Q: What surface of the target does the binder cover?

A: The target is a bacterial BrnT family toxin. The modelled site spans helix, strand and loop residues, mixing hydrophobic side chains with acidic ones.

Q: The target's sequence is: MFEWDENKNQQNLKKHKISFEEAVEIFDGIVFTAIDERYNYGETREISIGAIQGVVIITVVHTERNGNIRIISARKATPKERRQYYDYLARTT

The binder, a nanobody, starts as: QLQLVESGGGLVQAGGSMRLSCAASRNIRFIEVGWHRQAPGKQRELVAKIFQSRKDYADSVKGRFTISRDNTKNTVYLQMNSLKVEDTAVYYCAARESRDSNYYWGQGTQVTVSS

A model of the two together, with the target as the first chain:
Amino acid sequence: MFEWDENKNQQNLKKHKISFEEAVEIFDGIVFTAIDERYNYGETREISIGAIQGVVIITVVHTERNGNIRIISARKATPKERRQYYDYLARTT
Amino acid sequence: QLQLVESGGGLVQAGGSMRLSCAASRNIRFIEVGWHRQAPGKQRELVAKIFQSRKDYADSVKGRFTISRDNTKNTVYLQMNSLKVEDTAVYYCAARESRDSNYYWGQGTQVTVSS
């Protein structure tokens, strides 16, 4: 299902106040997902924007490993990313 | 809320083939979806499940059943070949959310294999 490096999870929680356990909640709802083309990572990475707690919009970077979703980072969405997400919701509802 | 609707069940002769469909009410790309079955007087058992590129099968159906997914239709399929009378059961589609063990279940579809 989901996996991550626990040290990165703790770093992400300290830095962004979001744990990966919380972040994966977005995948139980509507997510906007695009390929992360900012950098050549040596693997395909995707950026997903979704909601946790029903109201907090976050951005999650992830990849597929051996049939699992590997979480790489999670943070609150920027205003631009929130607008992109709400625009996506309007088109899919 | 995730809703699942099974279709494709019915009567088939032993040795025959049948395909079951499970249509989901929303995107299933990041959701584990599977098929379970329950024969009369027996406990419900896992038949097959799919998550991302990973597929898993019960030993009793390996080589005969194939699970697949069409993300554009939000539909999961179970292709059942070389059917045996022992495959007779109600087949249920089930999906599991990412953070806990909550399952969403469909209504079930009857598969009857006659000799």

Numbering runs sequentially along each chain. How are changes judged?

A: Every effect comes from comparing predicted interfaces, so structures and outcomes alike are computed, not measured. Each step is made on the best variant so far, the working design, and compared with it.

Q: What does changing the binder's Gln52 to Trp, in CDR2, do?

A: Gln52 has no assignable partners, because the starting design cannot be placed reliably on the toxin. Predicted affinity decreases. The variant's placement is also uncertain, so no contact explains why.

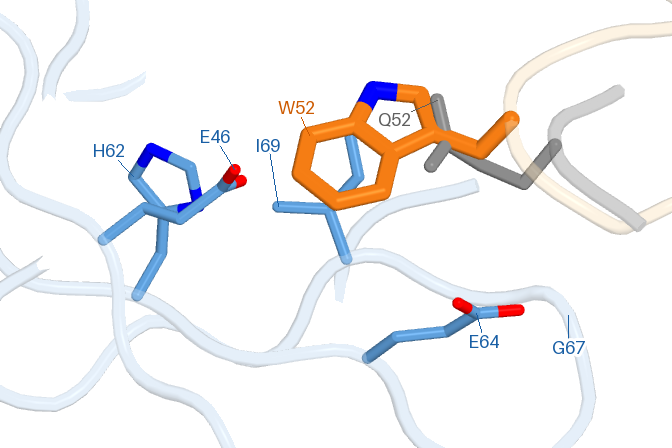
Gln52 to Trp, with the old side chain gray, the new one orange and target residues, including Glu64 and Ile69, blue. Throughout, dashed lines are the polar contacts of just the one model drawn; the text counts only contacts that most of the models share.

Q: And Arg29 to Asn, in CDR1?

A: The arginine's contacts are likewise unknown at this point. The variant is a poorer predicted binder. It has no dependable pose, though losing a positive charge may be unhelpful against an acidic surface.

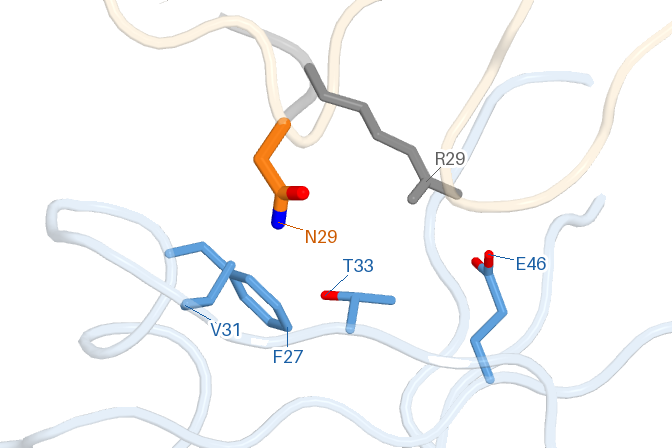
Arg29 to Asn, with target Phe27, Val31, Thr33 and Glu46.

Q: What about Arg99 to Tyr, in CDR3?

A: What Arg99 touches is unclear, and predicted affinity is about the same without it. The binding position stays unresolved, and the arginine is kept.

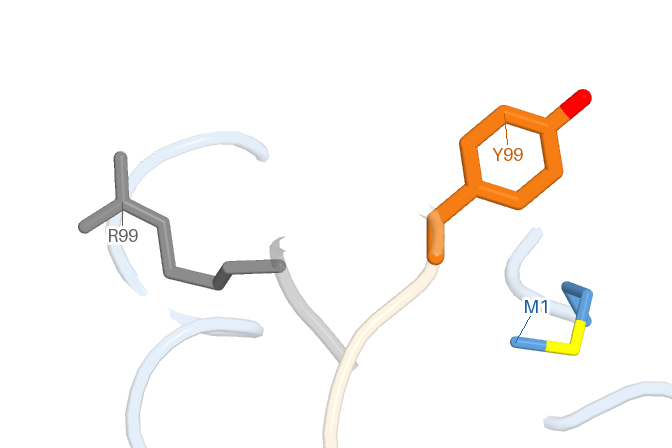
Arg99 to Tyr, with target Met1 and the old binder laid onto the new pose.

Q: Does Arg26 to His, in CDR1, matter?

A: Arg26 has no reliable partner to begin with. Predicted affinity is essentially unchanged, and the histidine cannot be located on the target either.

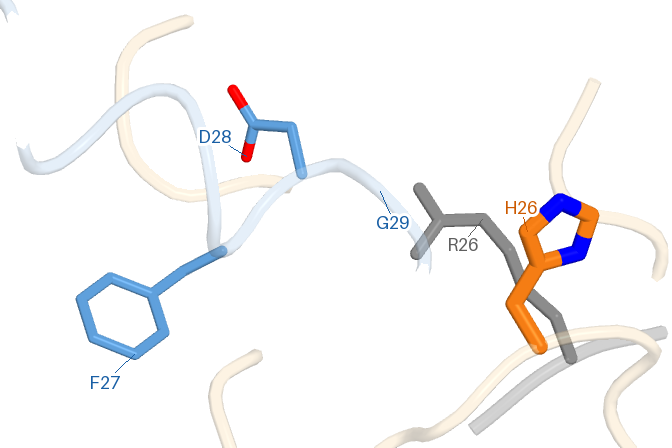
Arg26 to His, with target Phe27, Asp28 and Gly29.

Q: How does Ser53 to Tyr, in CDR2, fare?

A: The serine's surroundings are uncertain. With tyrosine, predicted affinity is lower. A large ring may be hard to accommodate, but there is no trustworthy pose to confirm that.

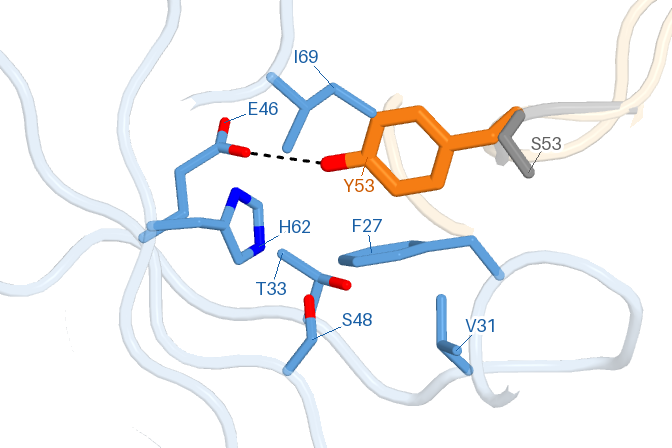
Ser53 to Tyr, with target Phe27, Glu46, His62 and Ile69 and the old binder laid onto the new pose.

Q: And Arg26 to Asn?

A: This replaces the same unplaced arginine, and predicted affinity holds level. The pose remains doubtful, and the starting sequence is still the working design.

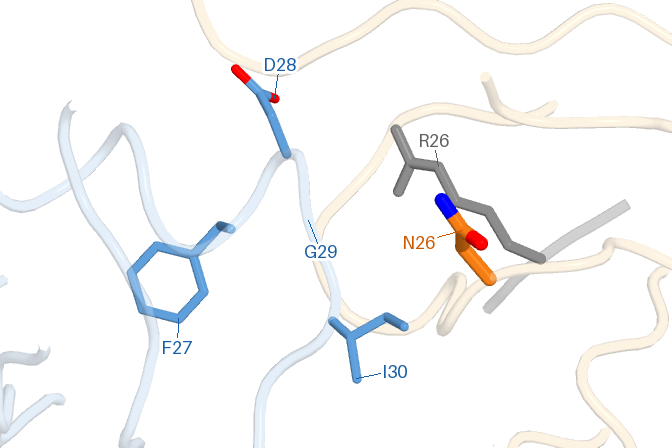
Arg26 to Asn, with target Phe27, Asp28, Gly29 and Ile30.

Q: What happens with Phe51 to Met plus Gln52 to Tyr?

A: Neither CDR2 residue has defined contacts beforehand. Predicted affinity decreases. The complex is still unresolved, and the effects of the two changes cannot be separated.

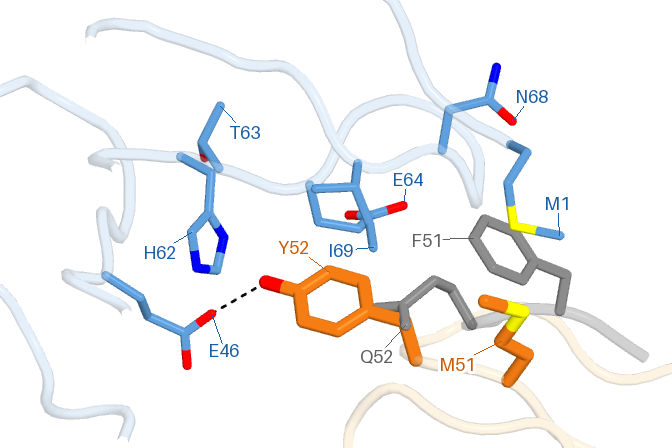
Phe51 to Met and Gln52 to Tyr, with target Met1, Glu46, Glu64 and Ile69.

Q: What does Glu97 to Asp, in CDR3, do?

A: The glutamate's partners are unknown. Predicted affinity increases, and this becomes the working design, now with a credible pose. Asp97 lies near the target's Asp28, a pairing of like charges, so its contacts do not explain the gain. Perhaps a shorter side chain is simply easier to fit there.

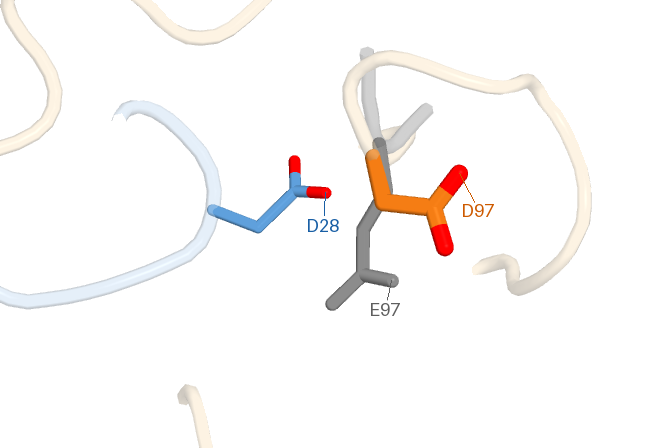
Glu97 to Asp, with target Asp28.

Q: Next door, what about Ser98 to Pro?

A: Ser98 rests against the target's Phe2 and Val24 and hydrogen-bonds to the Val24 backbone. It also bonds to target Asp28 through both its hydroxyl and its backbone. Predicted affinity is far lower with proline, and the pose becomes unreliable. Proline has neither a hydroxyl nor a backbone NH, so it probably dismantles that network.

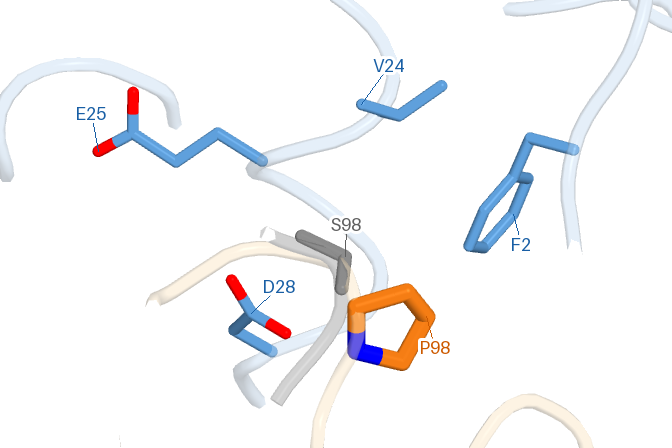
Ser98 to Pro, laid onto the earlier pose, with target Phe2, Val24, Glu25 and Asp28.

Q: And Arg29 to His together with Gln52 to Val?

A: In the working design, Arg29 forms a salt bridge with target Glu46, while Gln52 lies against target Glu64, Gly67 and Ile69. The pair makes a much poorer predicted binder, with no settled position. Histidine is shorter than arginine and mostly neutral, and valine lacks glutamine's reach, so either could be responsible.

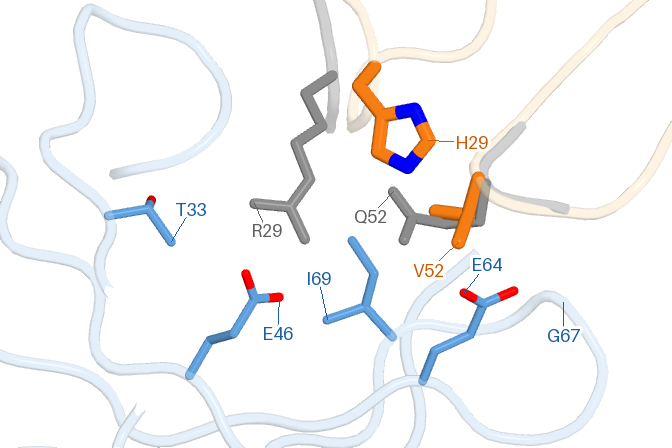
Arg29 to His and Gln52 to Val, laid onto the earlier pose, with target Glu46, Glu64, Gly67 and Ile69.

Q: How about Ile31 to Phe, in CDR1?

A: Ile31 only grazes the target's Phe27. Predicted affinity decreases sharply, and the binder can no longer be placed with confidence. The larger ring may not fit alongside the rest of this working design.

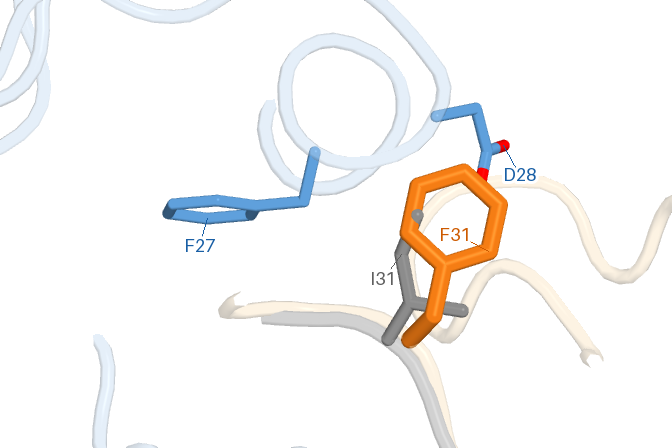
Ile31 to Phe, laid onto the earlier pose, with target Phe27 and Asp28.

Q: What comes of Gln52 to Tyr with Arg54 to Ser, both in CDR2?

A: Gln52 sits on target Glu64, Gly67 and Ile69, and Arg54 brushes target Met1, Gly67 and Asn68. Predicted affinity is lower. Tyr52 still meets Glu64 and Ile69 and adds a hydrogen bond to target Glu46, while Ser54 touches Gly67.

Elsewhere, the binder's Arg26 leaves target Gly29, Ser53 loses its backbone hydrogen bond to target Glu64, and Ser98 loses its bond to target Val24. The new contacts seem to come at the expense of the wider fit.

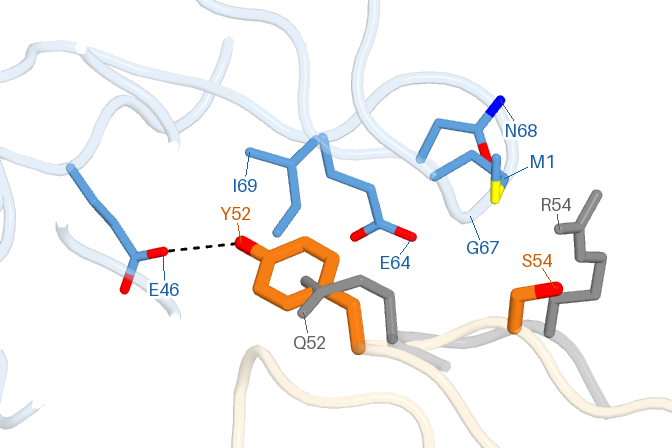
Gln52 to Tyr and Arg54 to Ser, with target Glu46, Glu64, Gly67 and Ile69.

Q: And Asp97 to Gly with Asp100 to Thr, in CDR3?

A: Asp97 is close to the target's negative Asp28, and Asp100 has no lasting contact. Predicted affinity is higher, so both changes enter the working design. Gly97 lightly touches target Met1 and Asp28, and Thr100 has no steady partner either. The binder's Arg99 gains packing and a salt bridge with target Glu25, although its hydrogen bond to the target's Glu21 backbone goes, as does Ser98's to Val24.

Relief of charge repulsion is a likely reason, but neither change can be credited alone.

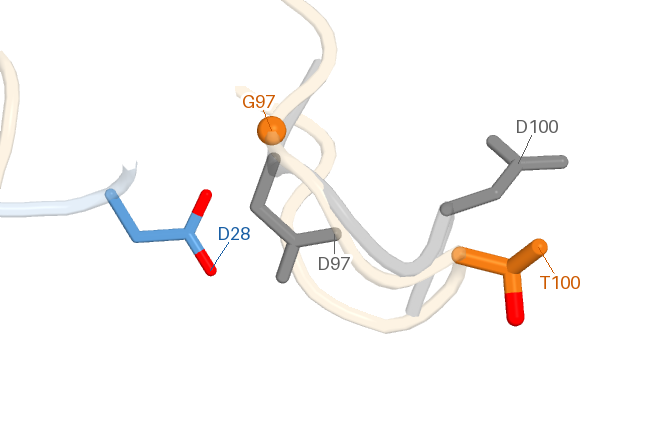
Asp97 to Gly and Asp100 to Thr, with target Asp28.

Q: What about Phe51 to Ile with Gln52 to Leu?

A: Phe51 presses against target Met1 and Ile69, and Gln52 against target Glu64, Gly67 and Ile69. There is a large decrease in predicted affinity. Leu52 keeps the glutamine's partners, but Ile51 only skims Met1 and Gly67. The binder's Ser98 stops packing against target Val24, and new contacts, from Arg26 to target Ile30 and from Arg99 to target Val24 and Asp28, do not compensate. Losing the aromatic ring is a plausible cause, though this step does not isolate it.

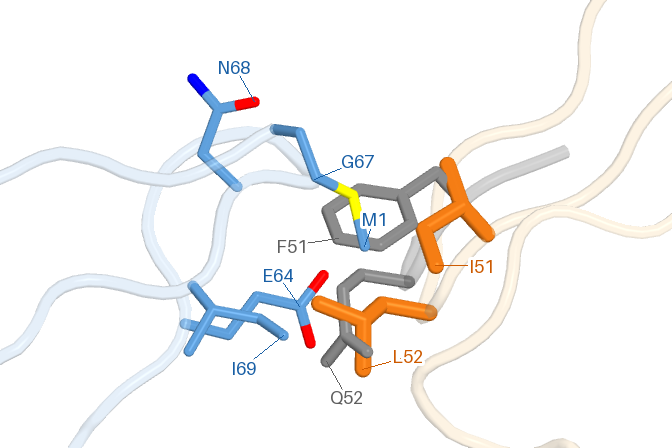
Phe51 to Ile and Gln52 to Leu, with target Met1, Glu64, Gly67 and Ile69.

Q: What does Ile31 to Phe do on the present working design?

A: Ile31 still makes only glancing contact with target Phe27. This time the variant is a better predicted binder, and the change is kept. Phe31 packs against target Asp28, while the binder's Phe30 loses contact with target Val31.

The two backgrounds differ only at binder positions 97 and 100, so the reversal depends on one or both. Since residues 31 and 97 both approach Asp28, glycine may leave room for the ring that aspartate does not.

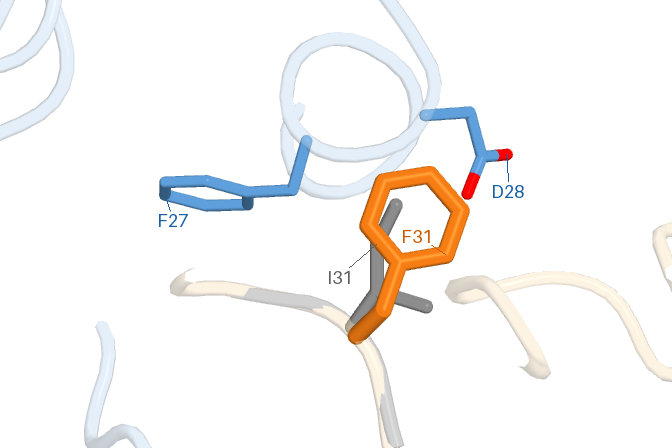
Ile31 to Phe, with target Phe27 and Asp28.

Q: And Glu32 to Lys, in CDR1, with Gly97 to Tyr?

A: Glu32 leans on target Met1, and Gly97 just reaches Met1 and Asp28. Predicted affinity is much lower, and no reliable pose remains. Tyrosine may crowd the site, consistent with smaller residues faring better at 97, but the charge reversal at 32 could also contribute.

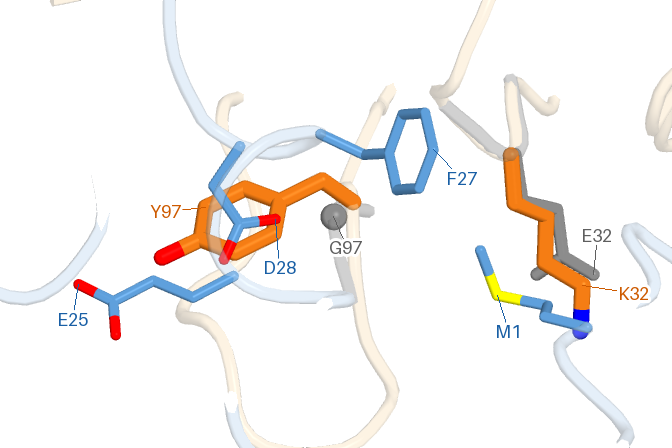
Glu32 to Lys and Gly97 to Tyr, laid onto the earlier pose, with target Met1, Glu25, Phe27 and Asp28.

Q: Which design ranks highest overall?

A: The one carrying Ile31 to Phe, Glu97 to Gly and Asp100 to Thr. Its predicted affinity is far higher than the start's, and its interface is modelled with confidence.

Its sequence is: QLQLVESGGGLVQAGGSMRLSCAASRNIRFFEVGWHRQAPGKQRELVAKIFQSRKDYADSVKGRFTISRDNTKNTVYLQMNSLKVEDTAVYYCAARGSRTSNYYWGQGTQVTVSS

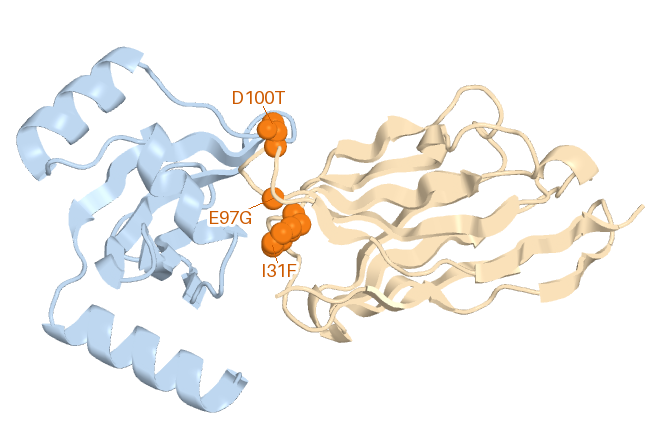
The whole final complex, with the target pale blue, the binder pale orange and side chains that differ from the start as orange spheres.

Q: So what does this target want from a binder?

A: The predictions favor aromatic packing surrounded by polar contacts suited to an acidic surface. The binder's Phe30 covers target Phe27, His62 and Ile69, and its Phe51 covers target Met1, Asn68 and Ile69. Phe31 adds packing against target Asp28, but is favored only in the background with Gly97 and Thr100.

Small hydroxyl side chains supply hydrogen bonds, from Ser53 to target Glu64 and from Ser98 to target Asp28 and the Val24 backbone. Gln52 fits against target Glu64, Gly67 and Ile69, and Glu32 against target Met1. Arg29 forms a salt bridge with target Glu46. In this design Arg99 forms another with target Asp28, whose backbone also bonds to Arg26, although replacing either of those two arginines makes little difference in the starting design.

The predictions argue against proline at binder position 98, bulky rings at 52 or 53, and probably acidic or large residues at 97. They also favor keeping Arg29, Phe51 and Gln52, since every variant replacing one has lower predicted affinity, though Phe51 is never changed alone.